# Interface edits in a minibinder against an ArsR family regulator

The starting design was a 68-residue, three-helix minibinder modelled against an ArsR family transcriptional regulator from Bacteroidota.

Starting design: SRDEILRWFDDAAAFMKKNFDADTARQIDDKAKKSRTLAEGMSEEQAQIIFGAFSFFLLNLLMKKRRQ

Target: MGVTKTGKYTEEQSQLSNIFKVLGHPARLANLQVIIDRHSCICNDMVEKIGLAQPTISQHLSELKSIGLLKGSIKGKSQCYCIDEEAWSNIQTQFNAFFDQDVKTLC

Predicted starting complex, target first:
């Protein structure tokens, strides 16, 4: 049953817009780049050793988790953050579909 | 500020293209120019969203490279 009617902003477009708004910060891009390059998770106890020590790093990682780009896990007593590959792939698919459309609709 | 966000496109492109070959670096520069031009006509919040989309484009290139 298709009770949801479209305007310019579907639920998917609104979700993508929020994801990109949160991602739209140079520090968060840099954090994700480091996590991707390491091919592994980043745990709170190693943040300084790998050069991610920066103001509000915990807030940045938490916000990236809240939008689905990172997932949390526990390794011993440490909070760790990993790329959420399934969520990432889903967002990628949605983004590619909108790439054939006007990206302005995300605004 | 919006002007600060516009500079982010250039900075991110310059930083990120070091990880890739010349063909991909040109693709990154082209996308950065198009994205910045789009953001120039928009509000600070909209420019932030466009930078987020550009950042996601860059991260996807990294993710593809990671899987090789």
């Amino acid at each position: 049953m298709g009770v949801t009617k479209t305007g310019k902003y579907t639920e998917e477009q609104s979700q993508l817009s929020n994801i990109f708004k949160v991602l739209g910060h140079p520090a968060r891009l840099a954090n994700l780049q480091v996590i991707i390059d390491r091919h592994s998770c980043i745990c709170n106890d190693m943040v300084e050793k790998i050069g991610l020590a920066q103001p509000t790093i915990s807030q940045h990682l938490s916000e990236l988790k809240s939008i689905g780009l990172l997932k949390g896990s526990i390794k011993g007593k440490s909070q760790c953050y990993c790329i959420d590959e399934e969520a990432w792939s889903n967002i990628q698919t949605q983004f590619n579909a909108f790439f054939d459309q006007d990206v302005k609709t995300l605004c | 500020s919006r002007d600060e966000i516009l500079r982010w496109f250039d900075d991110a492109a310059a930083f990120m293209k070091k990880n890739f070959d010349a063909d991909t670096a040109r693709q990154i520069d082209d996308k950065a120019k198009k994205s910045r031009t789009l953001a120039e006509g928009m509000s600070e919040e909209q420019a932030q969203i466009i930078f987020g989309a550009f950042s996601f484009f860059l991260l996807n290139l990294l993710m593809k490279k990671r899987r090789q």

Nothing was measured in the laboratory; every structure and outcome was computed.

Binder helix 3 supplied most of the interface, setting Phe56, Leu59 and Met63 against a hydrophobic surface that included target Phe20, Leu23, Ile36 and Trp88. Helix 1 lay by target Pro26 and Gln33, and helix 2 by target Phe99. Each mutant was made from, and compared with, the best design so far, called the template. Residues not labelled as the target's belong to the binder.

## Helix 3 and its contacts alongside helix 2

With alanine 53 to isoleucine and arginine 66 to asparagine, the mutant was predicted to rank below the template as a binder. Ile53 added target Phe95 to its contact with target Phe20. Near the end of helix 3, Asn66 hydrogen-bonded to the backbone of target Ile36 but lacked arginine's salt bridge to target Glu85. Ser55 and Leu59 also lost target Leu23, suggesting looser central packing.

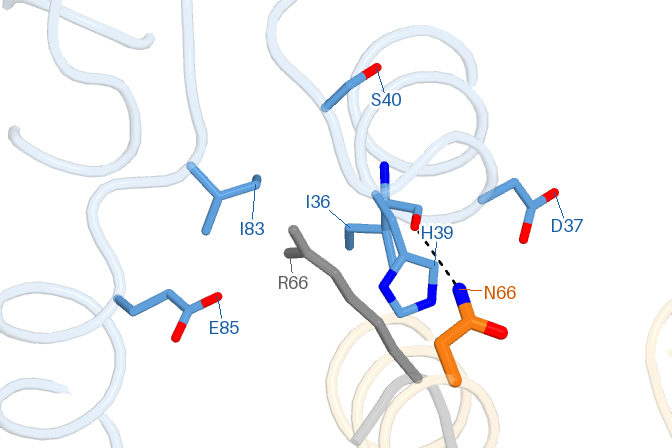
Arginine 66 (gray) to asparagine (orange), with target residues including Ile36, His39 and Glu85 in blue. Dashes in these pictures mark polar contacts in a single prediction; only those that persist from model to model count as bonds in the text.

Predicted affinity decreased sharply with phenylalanine 56 to alanine, leucine 59 to isoleucine, asparagine 60 to aspartate and arginine 67 to isoleucine. The binder could not be placed reliably. Phe56 had nestled among target Phe20, Leu23, Trp88 and Phe95, so removing its ring plausibly left a cavity, although the other edits may have contributed.

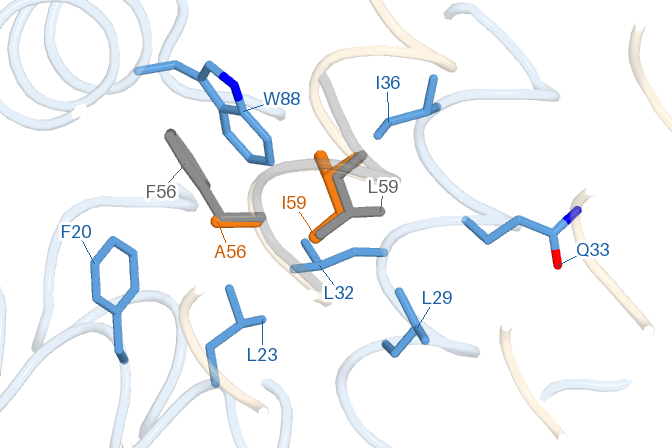
Leucine 59 to isoleucine and phenylalanine 56 to alanine, overlaid on the template's pose beside target Phe20, Leu23 and Trp88.

When lysine 31 to arginine, leucine 38 to phenylalanine, glutamine 46 to methionine and arginine 67 to leucine were introduced, modelled affinity fell. The original residues had met target Phe99, Lys104, Cys107 and Glu85, respectively. Arg31 only grazed target Phe95, and the others found no lasting partner.

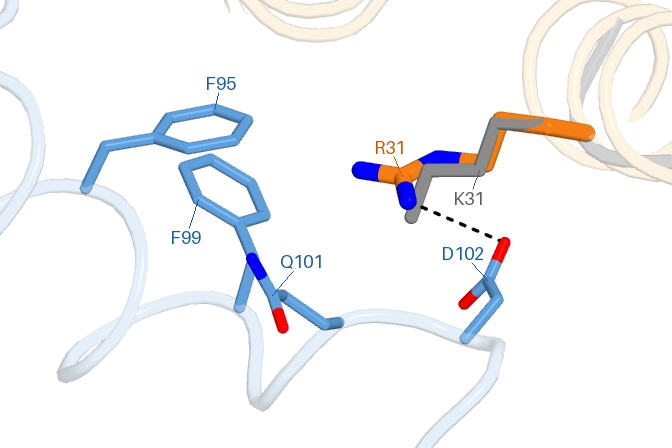
Lysine 31 to arginine, near target Phe95 and Phe99.

Carrying arginine 66 to valine, the binder was improved in predicted binding and became the template. Valine still rested against target His39 but gave up the hydrogen bond to it and the salt bridge to target Glu85. Those bonds therefore appeared dispensable, though the contacts did not explain the gain.

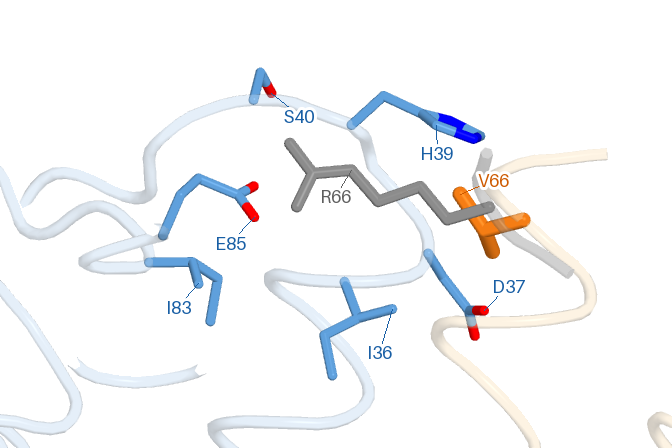
Arginine 66 to valine, near target Ile36, His39 and Glu85.

## The flanks of the interface

Versus the template, the mutant with isoleucine 49 to serine and leucine 62 to glutamine was expected to be a much weaker binder. Small, polar Ser49 only brushed target Lys21, where isoleucine had packed. Gln62 exchanged contact with target Gln33 for a hydrogen bond to target Asp37, which apparently could not offset the lost packing.

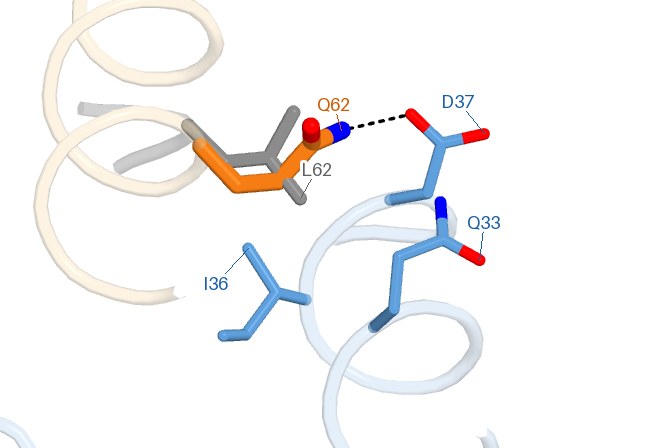
Leucine 62 to glutamine, near target Gln33, Ile36 and Asp37.

The mutant combining alanine 12 to glutamate with glutamine 46 to asparagine was predicted to bind far less strongly. Glu12, in helix 1, pressed against target Leu29, which alanine had scarcely reached, and a charge beside that hydrophobic residue may have been costly. The shorter Asn46 lost target Cys107, while Leu38 and Met42 lost target Lys104.

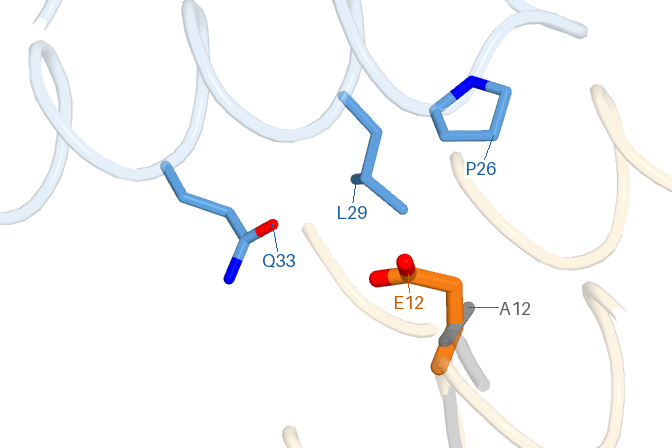
Alanine 12 to glutamate, near target Pro26, Leu29 and Gln33.

## The middle of helix 3

With asparagine 19 to tyrosine, leucine 38 to tyrosine, phenylalanine 56 to arginine and leucine 59 to methionine, the binder ranked far below the template in predicted binding. No dependable complex emerged. Placing charged arginine in the largely aromatic site of Phe56 was a plausible cause, but was not tested alone.

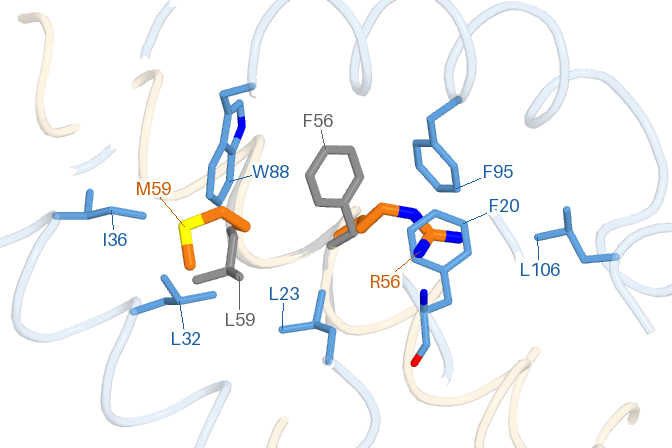
Leucine 59 to methionine and phenylalanine 56 to arginine, overlaid on the template's pose beside target Phe20, Trp88 and Phe95.

Computed affinity decreased greatly with methionine 42 to alanine and phenylalanine 56 to leucine. The binder's position became uncertain. Met42 had reached target Lys104 from a loop. Leucine kept position 56 hydrophobic, so the site may need the size and flat face of a ring, although the loop edit could share responsibility.

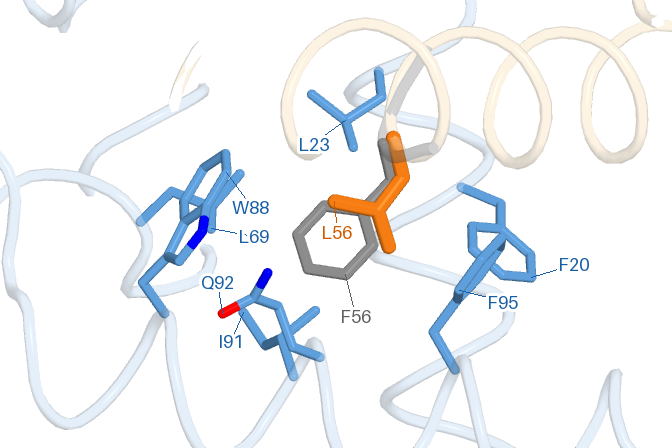
Phenylalanine 56 to leucine, among target Phe20, Leu23, Trp88 and Phe95.

When leucine 59 to isoleucine and asparagine 60 to arginine were introduced, expected affinity fell steeply, and no binding mode was convincing. Leu59 had fitted among target Leu23, Leu29, Leu32 and Ile36, while Asn60 had hydrogen-bonded to target Trp88 and Gln92. Isoleucine's branch near the backbone or arginine's length may have spoiled that fit.

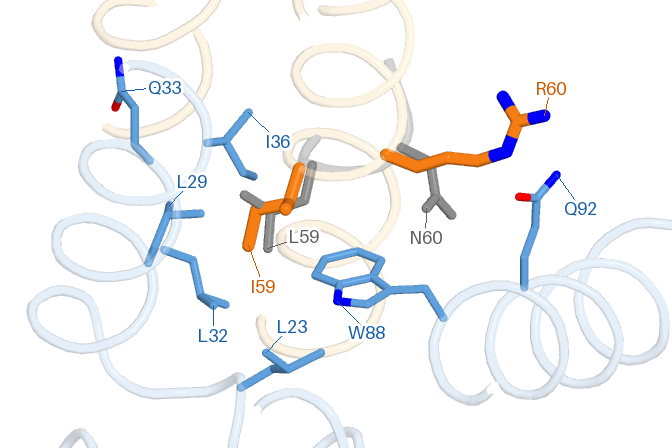
Leucine 59 to isoleucine and asparagine 60 to arginine, near target Leu32, Trp88 and Gln92.

Carrying alanine 53 to methionine, the binder was essentially unchanged in predicted binding, and the template was retained. Methionine extended beyond target Phe20 to target Phe95, Val103 and Leu106. There seemed to be room for a flexible hydrophobic chain, but the extra contact brought no clear benefit.

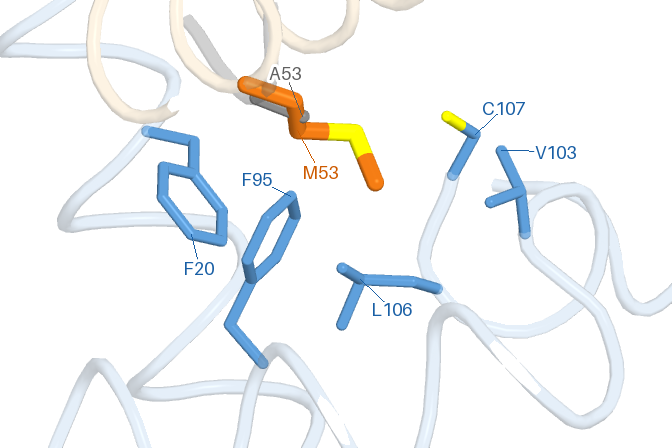
Alanine 53 to methionine, near target Phe20, Phe95, Val103 and Leu106.

The mutant with isoleucine 49 to valine, isoleucine 50 to valine, leucine 59 to glutamate and asparagine 60 to arginine was predicted to be a far weaker binder than the template. Its placement was unreliable. The valines shortened side chains near target Lys21 and Cys107, but likelier liabilities were a carboxylate in the hydrophobic site of Leu59 and the removal of Asn60.

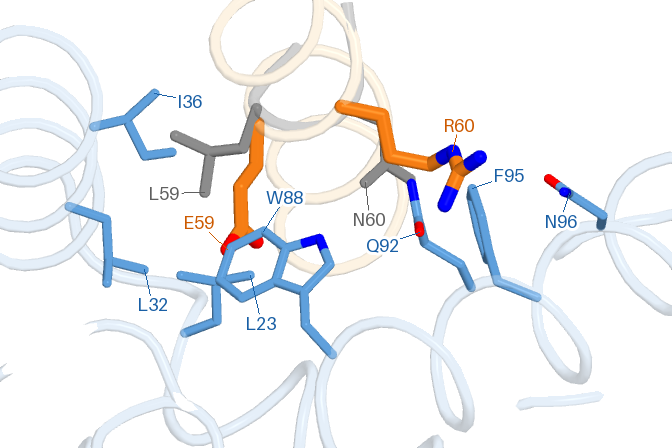
Leucine 59 to glutamate and asparagine 60 to arginine, overlaid on the template's pose beside target Leu32, Trp88 and Gln92.

The mutant pairing alanine 53 to isoleucine with asparagine 60 to serine was expected to bind much less strongly. It found no settled orientation. Because an earlier Ile53 mutant had kept a defined interface, suspicion fell on serine, perhaps too short to reproduce asparagine's hydrogen bonds to target Trp88 and Gln92.

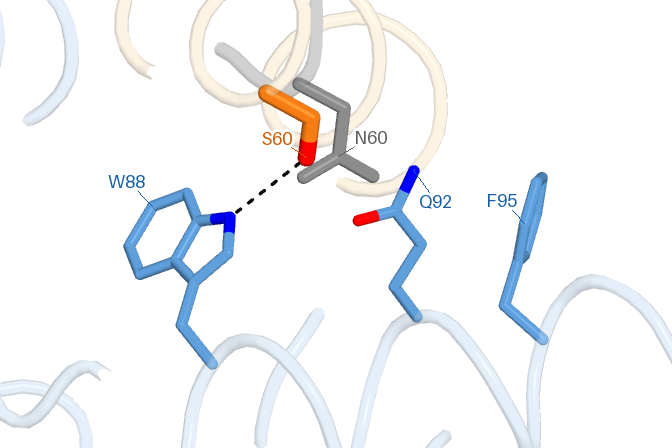
Asparagine 60 to serine, near target Trp88, Gln92 and Phe95.

## Helices 1 and 2 with the adjoining face of helix 3

With tryptophan 8 to valine and asparagine 19 to arginine, the binder ranked above the template in computed binding, and both edits were carried forward. Val8 preserved tryptophan's contact with target Pro26. Whereas Asn19 had only skimmed target Gln33, Arg19 hydrogen-bonded to it and formed a salt bridge with target Asp37. Those bonds may have helped, though the edits were not separated.

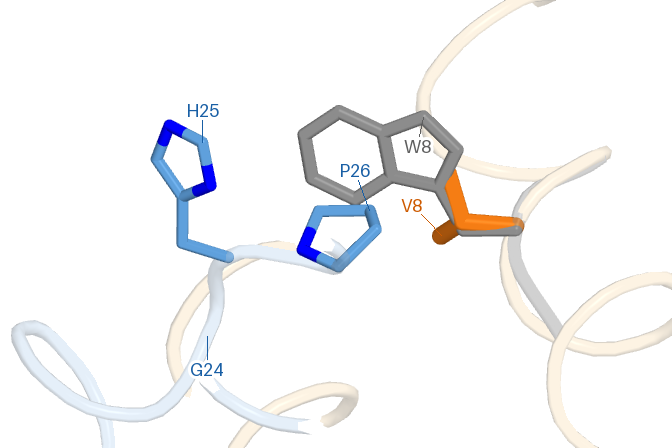
Tryptophan 8 to valine, near target Gly24, His25 and Pro26.

Predicted affinity decreased markedly with lysine 31 to alanine, glutamine 46 to threonine, leucine 59 to isoleucine and methionine 63 to alanine. The complex could not be modelled with confidence. The edits trimmed side chains facing target Phe99 and Cys107 and altered those covering target Ile36 and Trp88, possibly weakening several patches at once.

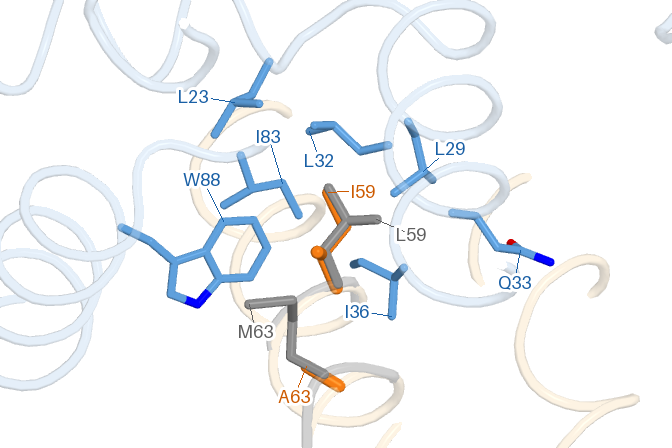
Leucine 59 to isoleucine and methionine 63 to alanine, near target Leu29, Ile36 and Trp88.

When valine 8 to arginine, phenylalanine 15 to threonine, lysine 31 to glutamine and alanine 53 to methionine were introduced, modelled affinity rose, and this mutant became the template. Arg8, Gln31 and Met53 kept their predecessors' partners, while Thr15 lost target Ala30 and Gln33. Elsewhere, Leu59 gained target Gln33 and Arg67 hydrogen-bonded to target Ser40. The contacts singled out no edit as the cause.

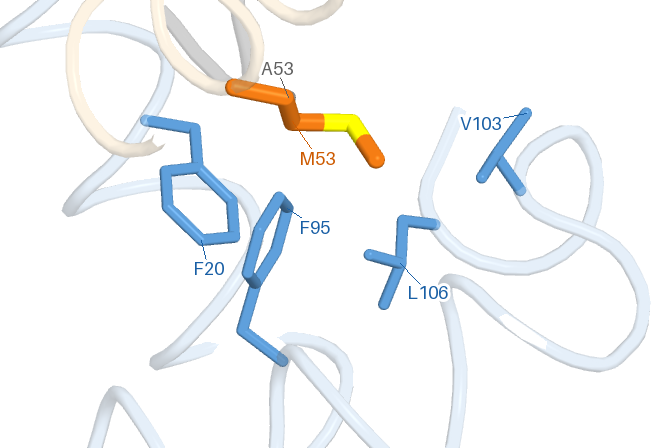
Alanine 53 to methionine, beside target Phe20 and Phe95.

Versus this template, the mutant with arginine 19 to leucine, glutamine 48 to aspartate, isoleucine 50 to leucine and leucine 62 to methionine was expected to be much the weaker binder. No trustworthy arrangement was found. Leu19 could not supply the salt bridge to target Asp37, and Asp48 may have been unable to replace glutamine's hydrogen bond to the backbone of target Lys21.

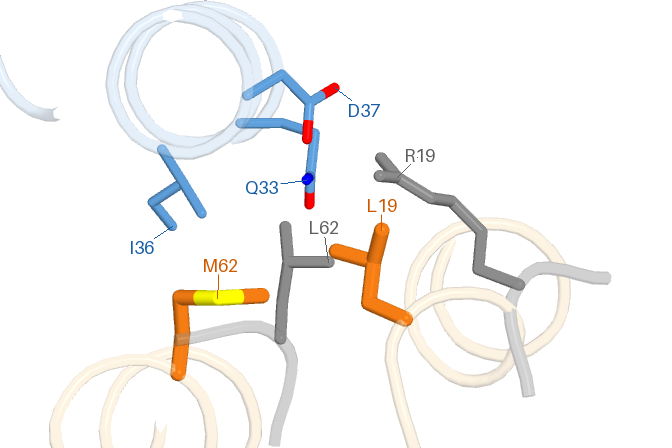
Leucine 62 to methionine and arginine 19 to leucine, near target Gln33, Ile36 and Asp37.

## Either side of the helix 3 centre

The methionine 63 to alanine mutant was predicted to bind less strongly. Methionine had covered target Ile36, Ile83 and Trp88, whereas alanine hardly reached the first of these, and Arg67 lost its bond to target Ser40. This single edit suggested that the patch favored a long hydrophobic side chain.

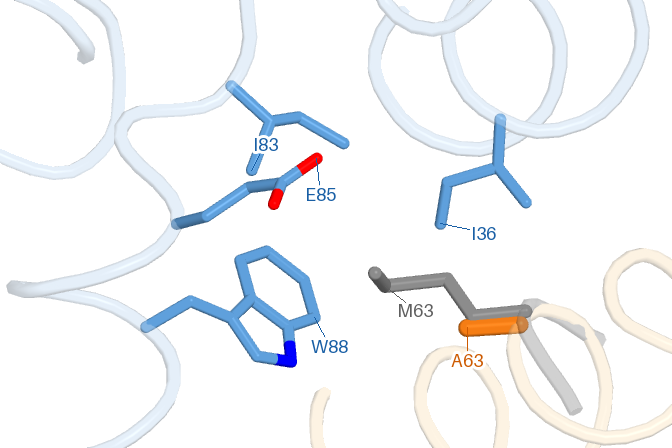
Methionine 63 to alanine, near target Ile36, Ile83 and Trp88.

With glycine 52 to valine and methionine 53 to alanine, the binder ranked far below the template in predicted binding, and its docking was uncertain. Met53 had lain against target Phe20 and Phe95, but alanine had served there in earlier templates, making valine the likelier cause. Gly52 had sat close to target Phe20, Leu23 and Gly24, where a branched side chain could force the helices apart.

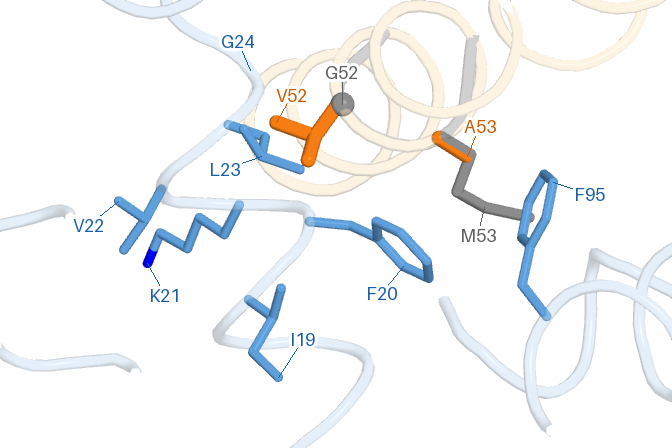
Methionine 53 to alanine and glycine 52 to valine, overlaid on the template's pose beside target Phe20, Leu23 and Gly24.

## The whole interface

The best design combined tryptophan 8 to arginine, phenylalanine 15 to threonine, asparagine 19 to arginine, lysine 31 to glutamine, alanine 53 to methionine and arginine 66 to valine. It had a confidently modelled interface and was predicted to bind far better than the starting design.

Final design: SRDEILRRFDDAAATMKKRFDADTARQIDDQAKKSRTLAEGMSEEQAQIIFGMFSFFLLNLLMKKVRQ

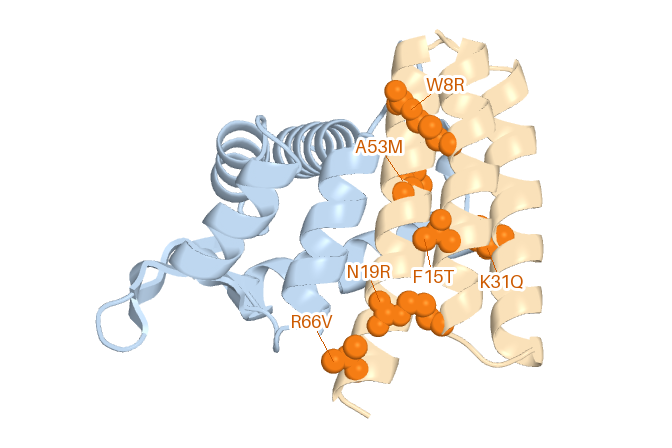
The final complex, with the target pale blue, the binder pale orange and side chains differing from the start as orange spheres.

The predictions favored a hydrophobic stripe along helix 3: aromatic Phe56, Leu59 and the long Met63, flanked by Ile49 and Leu62, with little bulk at position 52. Around it they favored Asn60 bonding to target Trp88, Gln48 to the backbone of target Lys21, and arginines 19 and 67 pairing with target Asp37 and Glu85. Position 53 accepted alanine or methionine, and position 66 preferred valine to arginine. The predictions argued against shrinking the central side chains, placing charges on the target's hydrophobic surface, or replacing Asn60. Only positions 53, 63 and 66 were edited alone, so the other preferences remained inferences from combined edits.